# How an antibody fragment fits ZapA

The starting design is an antibody Fv that sits across a stretch of strands and a neighbouring helix on ZapA, a cell division protein from Vibrio. Every structure and binding change here is computed, reflecting a model's assessment of each variant's interface rather than a measurement.

Target: MSSQAVEVEILGKLTRVNCPAGQEEALLQAAKRLNDRLKDMTDKTKVTNEVHLLTIAALNCCYDLEARDSSTQQQQELHEQLNERMEKLSASLDDALSKVQPGKPSALS

Starting design: VH: EVQLVESGGGLVQPGGSLRLSCAASGFTFDISTIHWVRQAPGKGLEWVGLIVTYSGTAIYDPKFQDRATISADNSKNTAYLQMNSLRAEDTAVYYCARSKYSALHYWGQGTLVTVSS VL: DIQMTQSPSSLSASVGDRVTITCRASRDIDGFLNWYQQKPGKAPKVLIYYTDRLAEGVPSRFSGSGSGTDYTLTISSLQPEDFATYYCLQSYGEIQTFGQGTKVEIK

Co-folded model of the target and the binder:
Amino acid sequence: MSSQAVEVEILGKLTRVNCPAGQEEALLQAAKRLNDRLKDMTDKTKVTNEVHLLTIAALNCCYDLEARDSSTQQQQELHEQLNERMEKLSASLDDALSKVQPGKPSALS
Amino acid sequence: EVQLVESGGGLVQPGGSLRLSCAASGFTFDISTIHWVRQAPGKGLEWVGLIVTYSGTAIYDPKFQDRATISADNSKNTAYLQMNSLRAEDTAVYYCARSKYSALHYWGQGTLVTVSS
Amino acid sequence: DIQMTQSPSSLSASVGDRVTITCRASRDIDGFLNWYQQKPGKAPKVLIYYTDRLAEGVPSRFSGSGSGTDYTLTISSLQPEDFATYYCLQSYGEIQTFGQGTKVEIK
């Protein structure tokens, strides 16, 4: 599986990230989410140091991942119910660099 | 299908301004990078600049930086190029293009701007 | 800014010929070199990106090579529909730069 260089912009800087083929949209969605979180954090905390902002954002993303793991059993039960009723629900680029905000691994477009 | 459609070209007097639109469809616009490229009649391609739509960050060739503004409206899936203080040498077909893998994979058809008195 | 020198400015060739076009960057661009084809009255179309990767729908007679500052587009057997102008574009820098173009004419 070949990888491709994808340009992402974080805090005003363009950076190239090697990305497996087919994962580019997910990477760009993660970049968008990270920028949204960083903007919200700057508005709320008045922190402007980039390393500090990224550290807080990374810790919050890891916290959200921990909360998500504890609810996986509930999601499996919902999934079985939805087999009878419904279709979708539900975020790759949301990994270690993702959200400070609780709870919504957003459905992607 | 990915589509980019430029509009807003036409005849403009020297010293005037223009605002071109690049209407996009068939892809997620608010995670994209949109470029503007122009081509004077009988001449080569010239890169004007880009915008990262999710952040609003724009980057310009220094040649245009003090008189061009690239912007985007994510609610309309549209990018814009505003140019002021137009001169005859700004006569060109203006293209927008969507970047993928650090290359311009999708292009609009272009819109012609003519600057003459 | 990274300057791109493209050669030749024009060439004439027959159907079936092997055609070679080169671009030289003013500094190392780490393979971020793309090739575009433009036919009269049409928008450009990407042929090759990142030195040697063939864009979707592009015939395999087109190939790219190079590294560092020197890059080459090759058409292995020229076809009538390949009559066009070809441009390289470096996308290494934040500010991107086209070569001046190579017009390929059929003899």

Binder residues are marked VH or VL and numbered sequentially along each chain, not by an antibody scheme. Unmarked residues belong to the target.

On the helix, VH D30 forms a salt bridge with K32, and VH I31 lies against L28, Q29 and K32. VH Y54 spans the gap between that helix and E9, a strand residue also met by VH V52, S55 and T57. VH Y101 reaches Q4 and E24. VL Y49 and VL R53 hold S3 and Q4 between them, while the backbones of VL S91 and VL Y92 hydrogen-bond to R16. This design is the current lead as the trials begin.

## 1. What do VH S55->H, VH Y101->V and VL F32->S do to the predicted strength of the complex?

They weaken it. The model cannot place this variant reliably, so its contacts are unknown. The original residues supply hydrogen bonds to E9 (VH S55) and E24 (VH Y101), plus an aromatic ring against A5 and R16 (VL F32). Disturbing these scattered supports together may be too much. The starting design stays.

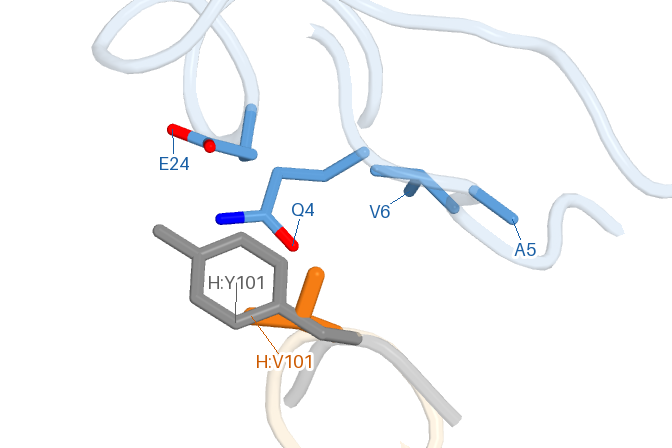
VH Y101->V near Q4, V6 and E24, overlaid on the earlier pose, with the old side chain gray, the new one orange and target residues blue. Each close-up shows one of several predicted models, with close polar atoms joined by dashes; the text follows the consensus of the predictions, so the two can differ.

## 2. Would VH T57->S with VH S102->R be predicted to mature affinity?

No, predicted affinity erodes, and the pair is dropped. No dependable pose emerges. Serine lacks the methyl group of VH T57, which rests on E9. VH S102 only grazes A5, E7 and R16, and an arginine there might crowd the strands or repel R16.

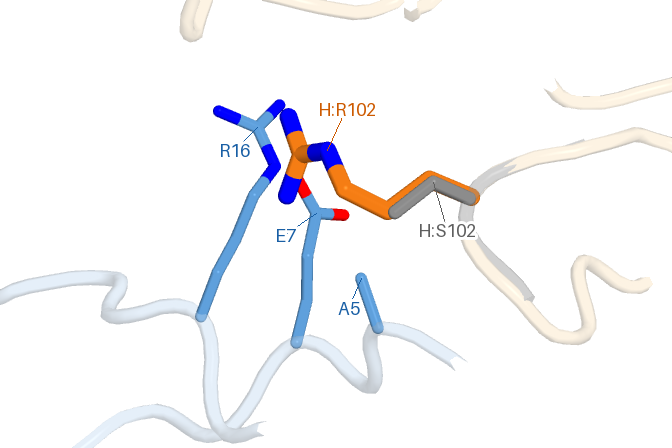
VH S102->R, overlaid on the earlier pose, beside A5, E7 and R16.

## 3. How do VH T57->N and VH Y101->L affect modelled binding?

Unfavourably: modelled binding suffers, so the current lead stands. The variant's position on ZapA is uncertain. Leucine cannot make the tyrosine's hydrogen bond to E24, and asparagine may fit differently against E9, but the two effects cannot be separated.

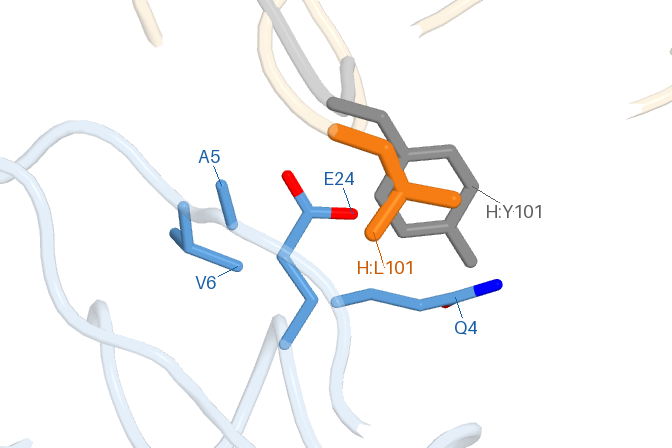
VH Y101->L with Q4, A5, V6 and E24.

## 4. With VH Y101->F and VL Y49->F, is the binder expected to hold on more firmly?

No, it is expected to hold about as firmly as before, and neither replacement is kept. Removing the hydroxyls costs the hydrogen bonds to E24 and Q4. Yet VH F101 still lies against Q4 and E24 and adds V6, while VL F49 rests on Q4. Those hydrogen bonds seem dispensable while the rings remain.

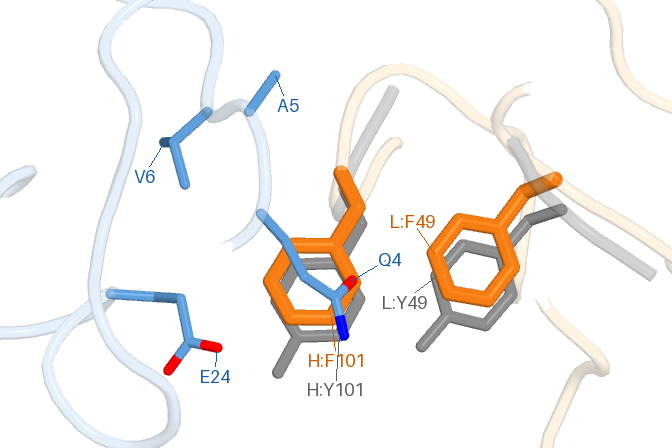
VH Y101->F and VL Y49->F beside Q4, A5, V6 and E24.

## 5. Is the combination of VH V52->L, VH S102->T and VL Y92->G an upgrade?

Yes, a predicted upgrade, and it becomes the current lead. Valine at VH 52 meets only E9, whereas the longer leucine also reaches K13 and L14. VH T102 settles against E7 and R16, which serine only brushed. VL G92 gives up a backbone hydrogen bond to R16.

Nearby, VH Y54 now bonds to E9 through its own backbone and gains hydrogen bonds to D36, while VH I31 leaves E25 and Q29. A closer fit along the strands plausibly outweighs the losses, though the credit belongs to the set.

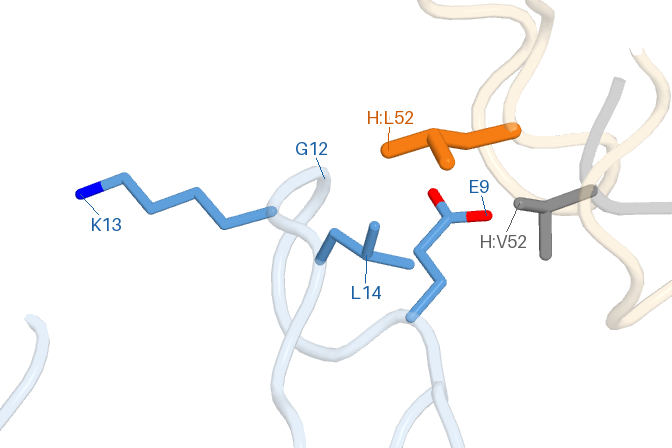
VH V52->L beside E9, G12, K13 and L14.

## 6. Does the variant with VH T28->D, VH Y54->E and VL S91->R gain or lose predicted affinity?

It loses a great deal and is discarded. With no trustworthy pose, only the old contacts offer clues. VH T28 bonds to E25 and Q29, VH Y54 links E9 to N35 and D36, and VL S91 bonds to R16. Glutamate between acidic E9 and D36, and arginine beside R16, could both bring repulsion.

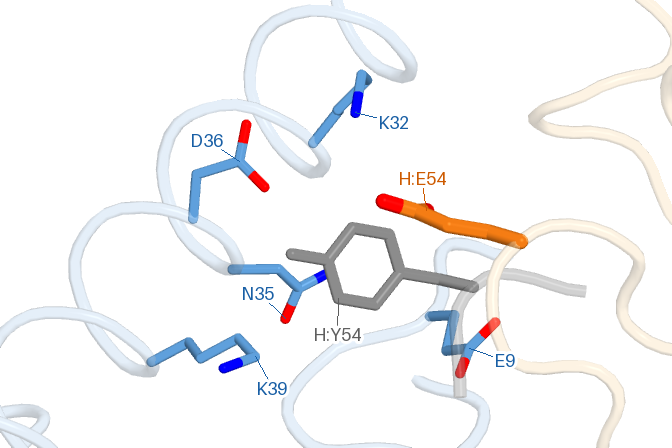
VH Y54->E among E9, K32, N35, D36 and K39.

## 7. What happens to the modelled complex with VH D30->Y, VH I31->W and VH L52->K?

It is predicted to weaken sharply, and the current lead is unchanged. The model finds no convincing arrangement. Tyrosine cannot keep the salt bridge to K32, and tryptophan may be too large for the spot against L28, A31 and K32. Lysine at VH 52 might pair with E9, but would also bring charge near K13 and hydrophobic L14.

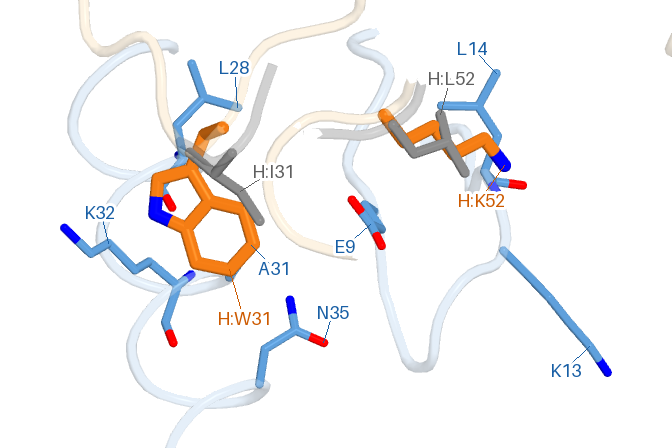
VH I31->W and VH L52->K, overlaid on the earlier pose, with E9, K13, L14, L28 and K32.

## 8. Would VH D30->S, VH Y54->R and VH Y101->F count as affinity-maturing?

No, predicted affinity falls steeply, and none is kept. The pose is again unresolved. Phenylalanine at VH 101 was tolerated in trial 4, so suspicion falls more on losing the K32 salt bridge and VH Y54. Arginine complements E9 and D36 in charge, but may not substitute for the tyrosine's shape.

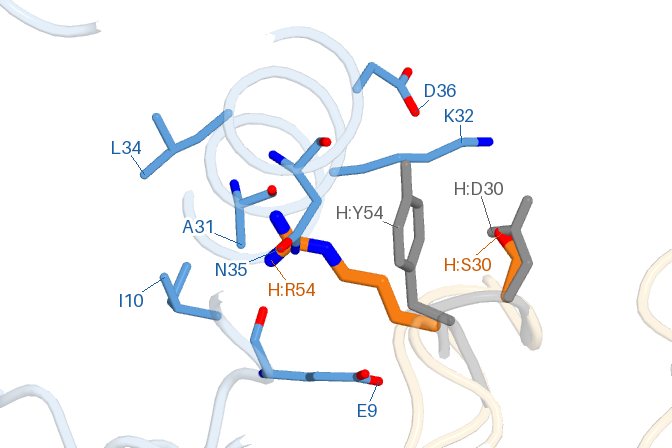
VH Y54->R and VH D30->S, overlaid on the earlier pose, near E9, K32, N35 and D36.

## 9. What is the effect of VH Y101->G and VL S91->G on modelled binding?

Favourable: modelled binding improves, making this the current lead. The tyrosine's side-chain contacts with Q4, V6 and E24 disappear. Instead, VH G101 makes a backbone-to-backbone hydrogen bond with E7 and also bonds to E24 through its backbone. VH K100 comes to rest on E24, while VH T102 leaves R16.

VL G91 keeps its bond to R16, which needs no side chain. Glycine's small size and flexibility probably let the VH loop approach the strand, although the two replacements are not tested apart.

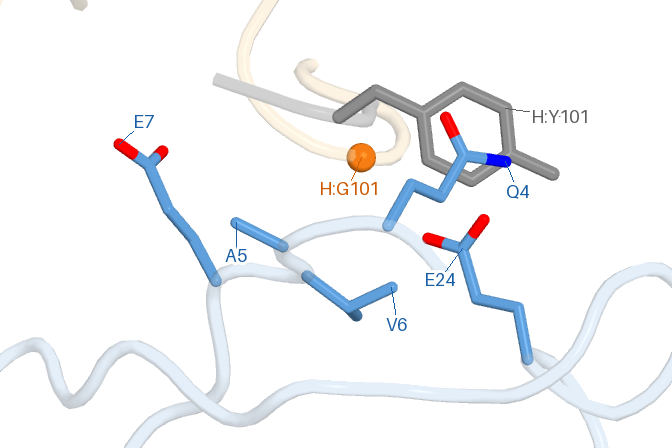
VH Y101->G with Q4, A5, V6, E7 and E24.

## 10. Would VH T28->D, VL Y49->D and VL G93->D give a firmer predicted hold?

No, the predicted hold is about the same, so the current lead stays. VH D28 loses threonine's hydrogen bonds to E25 and Q29 and only skims Q29 and K32. VL D49 lets go of Q4, and VL 93 makes no lasting contact either way. VL Y50 picks up A5, but VH D30 and VH Y54 lose some packing. The contacts do not explain why these losses cost so little.

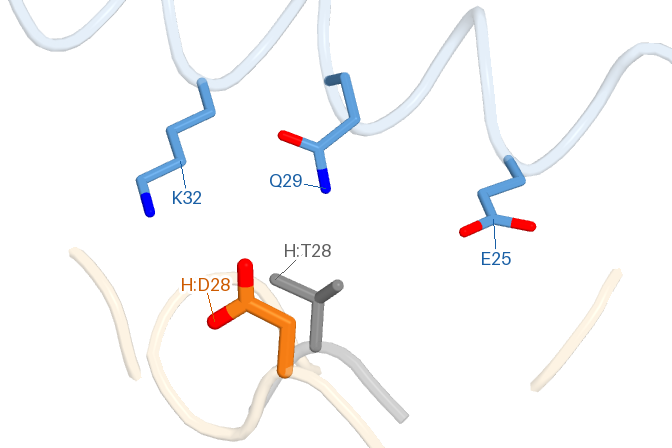
VH T28->D near E25, Q29 and K32.

## 11. Do VH G101->Y, VH T102->S and VL R53->K amount to an upgrade?

No, a predicted downgrade, and they are set aside. The restored tyrosine regains Q4, V6 and E24 but gives up the backbone pairing with E7. VH S102 trades packing on A5 for a hydrogen bond to R16. VL K53 rests on Q4 without arginine's bond to the S3 backbone. Read with trial 9, this suggests that backbone pairing is worth more here than the ring's contacts.

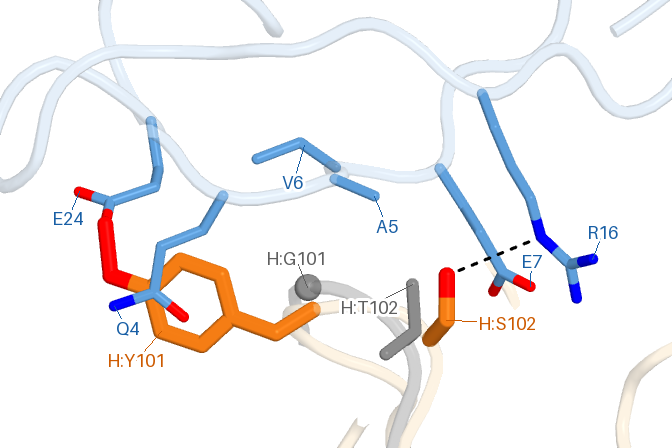
VH G101->Y and VH T102->S beside Q4, V6, E7, R16 and E24.

## 12. Is affinity predicted to rise or fall with VH T53->N and VH Y54->N?

It is predicted to fall a long way, and the pair is rejected. The model cannot settle on a binding position. VH T53 hardly meets E9, whereas VH Y54 ties E9 to N35 and D36, making it the likelier loss. Asparagine can hydrogen-bond but lacks tyrosine's reach and flat surface.

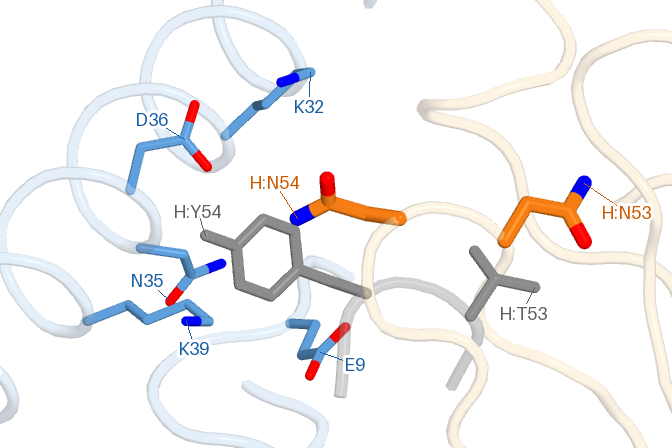
VH Y54->N and VH T53->N with E9, K32, N35, D36 and K39.

## 13. How do VH Y54->I and VL G91->D change the strength of the modelled complex?

They weaken it greatly in the model, so the current lead holds. No reliable placement is found. Isoleucine offers hydrophobic bulk but no hydroxyl for N35 and D36. Aspartate at VL 91 could attract R16, yet may crowd a site where the backbone does the bonding.

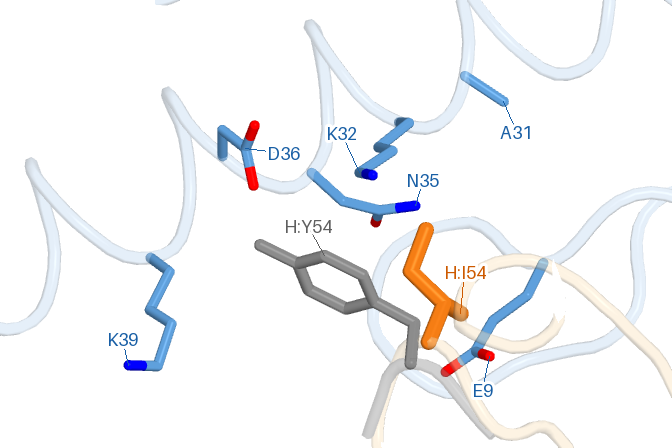
VH Y54->I, overlaid on the earlier pose, among E9, K32, N35 and D36.

## 14. Are VH L52->F and VL G91->K expected to mature affinity?

No, they are expected to erode it severely, and both are dropped. The binder shifts on the target. VH F52 keeps E9 and L14 but loses K13. VL K91 retains the backbone bond to R16 and gains a salt bridge to E7, but puts positive charge close to R16.

VH I31 returns to E25 and Q29, and VH Y54 loses its hold on N35 and reverts to its original bond with E9. Added bulk or repulsion probably displaces the binder, and the new salt bridge does not compensate.

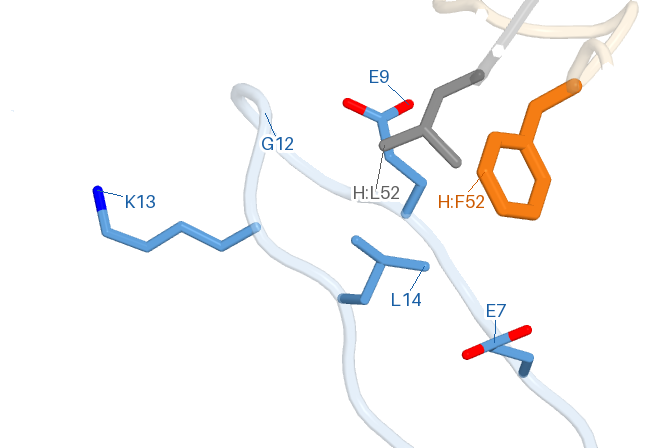
VH L52->F beside E7, E9, G12, K13 and L14.

## 15. How does modelled binding respond to VH S55->K, VL F32->L and VL G92->K?

Unfavourably: it declines, and the current lead remains. VH K55 keeps the backbone bond to E9 but loses serine's side-chain bond, lying against G12 without forming a salt bridge. VL L32 still rests on R16, and VL K92 adds a backbone bond to it.

Elsewhere, VH T53 bonds to E9 and VH R98 pairs with E25, while VH T28 and VH G101 lose bonds to E25 and E24. The serine hydroxyl may matter, but such mixed changes leave the cause unclear.

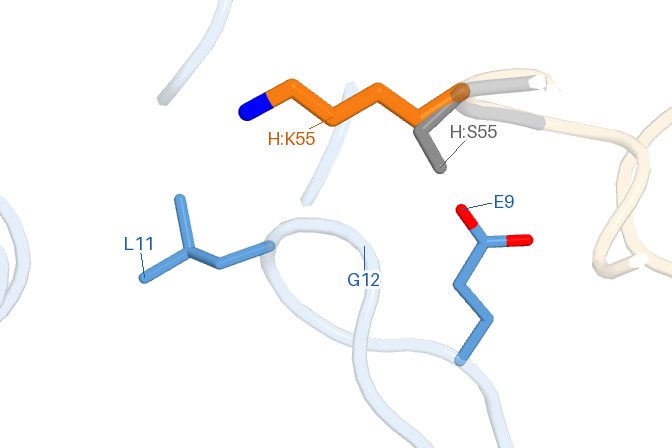
VH S55->K near E9, L11 and G12.

## 16. With VH T28->I, VH T33->M and VL F32->Y, would the predicted grip be firmer?

No, the predicted grip is much as before, and the set is not carried forward. VH I28 swaps hydrogen bonds to E25 and Q29 for packing on Q29. VH M33 reaches E7 and L14, where threonine only grazed L14, and VL Y32 adds A5 alongside R16. The extra packing may simply offset the lost bonds.

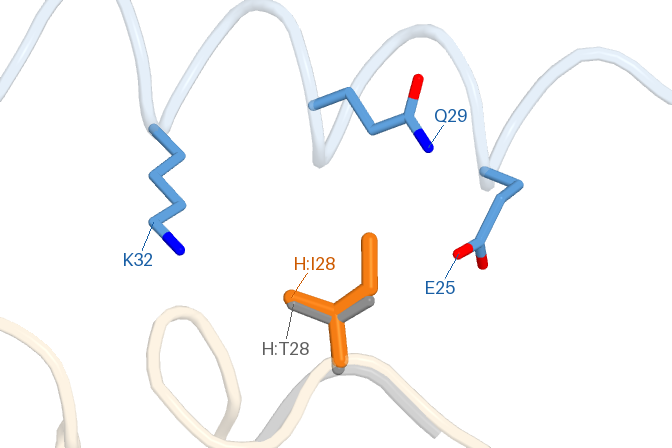
VH T28->I beside E25, Q29 and K32.

## 17. Is the set VH T28->D, VH T33->L and VL G31->K an upgrade?

Yes, a predicted upgrade, and the new current lead. VH D28 gives up E25, keeps a hydrogen bond to Q29 and forms a salt bridge with K32. VH L33 sets a hydrophobic side chain against L14. VL 31 has no stable contact before or after.

VH Y54 also gains packing on E9 and VL F32 on A5, while VH D30 loses packing on K32. The same aspartate made no salt bridge in trial 10, so its value appears to depend on its surroundings.

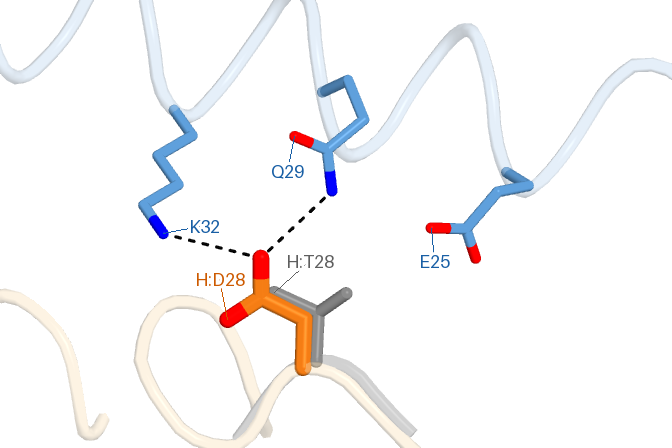
VH T28->D with E25, Q29 and K32.

## 18. Does the VH S99->T and VL G93->D variant gain or lose predicted affinity?

It gains predicted affinity, and both replacements are kept. VH S99 only brushes E7, while threonine, with its extra methyl group, sits against it. VL G93 grazes R16, but the aspartate has no persistent target contact. Closer packing on E7 is the visible explanation, though an indirect effect of the added charge is possible.

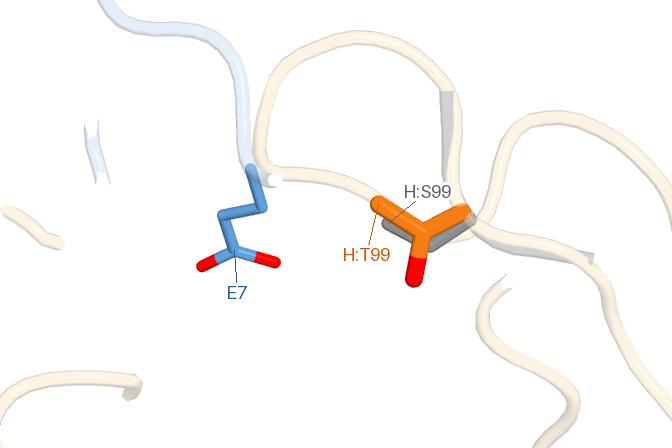
VH S99->T beside E7.

## What does ZapA want from a binder?

The best design overall is that of trial 18, which also carries the replacements from trials 5, 9 and 17. It is predicted to bind far better than the start, with moderate confidence in its interface.

Final design: VH: EVQLVESGGGLVQPGGSLRLSCAASGFDFDISLIHWVRQAPGKGLEWVGLILTYSGTAIYDPKFQDRATISADNSKNTAYLQMNSLRAEDTAVYYCARTKGTALHYWGQGTLVTVSS VL: DIQMTQSPSSLSASVGDRVTITCRASRDIDKFLNWYQQKPGKAPKVLIYYTDRLAEGVPSRFSGSGSGTDYTLTISSLQPEDFATYYCLQGGDEIQTFGQGTKVEIK

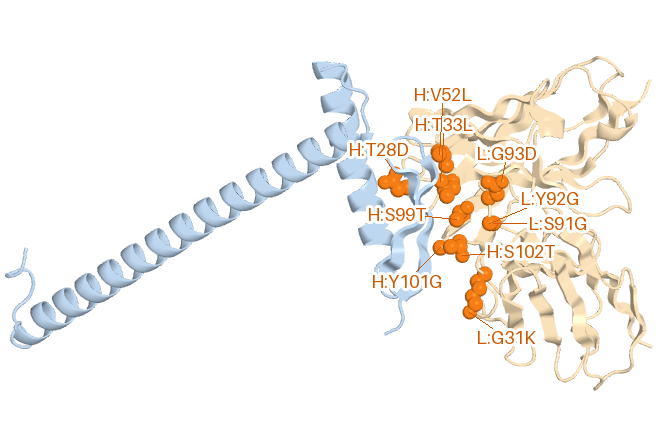
The whole final complex, with the target pale blue, the binder pale orange and side chains that differ from the start as orange spheres.

The predictions favour a close fit along the target's strands, though replacements always came in groups, so preferences at single positions are inferences. Around E7, they favour glycine at VH 101 for backbone pairing, with compact threonines at VH 99 and VH 102. At L14 they favour leucines at VH 33 and VH 52. E9 takes backbone hydrogen bonds from VH 53 to 55, plus the hydroxyl of VH S55.

On the helix, they favour tyrosine at VH 54 to reach N35 and D36, aspartates at VH 28 and VH 30 to pair with K32, and isoleucine at VH 31 against L28. Glycine suits VL 91, whose backbone holds R16. VL F32 covers A5 and R16, while VL Y49 and VL R53 meet Q4 and S3, although the VL 49 contact appears dispensable.

The predictions argue against replacing VH Y54, putting a charged side chain at VL 91, or using lysine or phenylalanine at VH 52. Every variant containing one of those changes fared far worse in the model.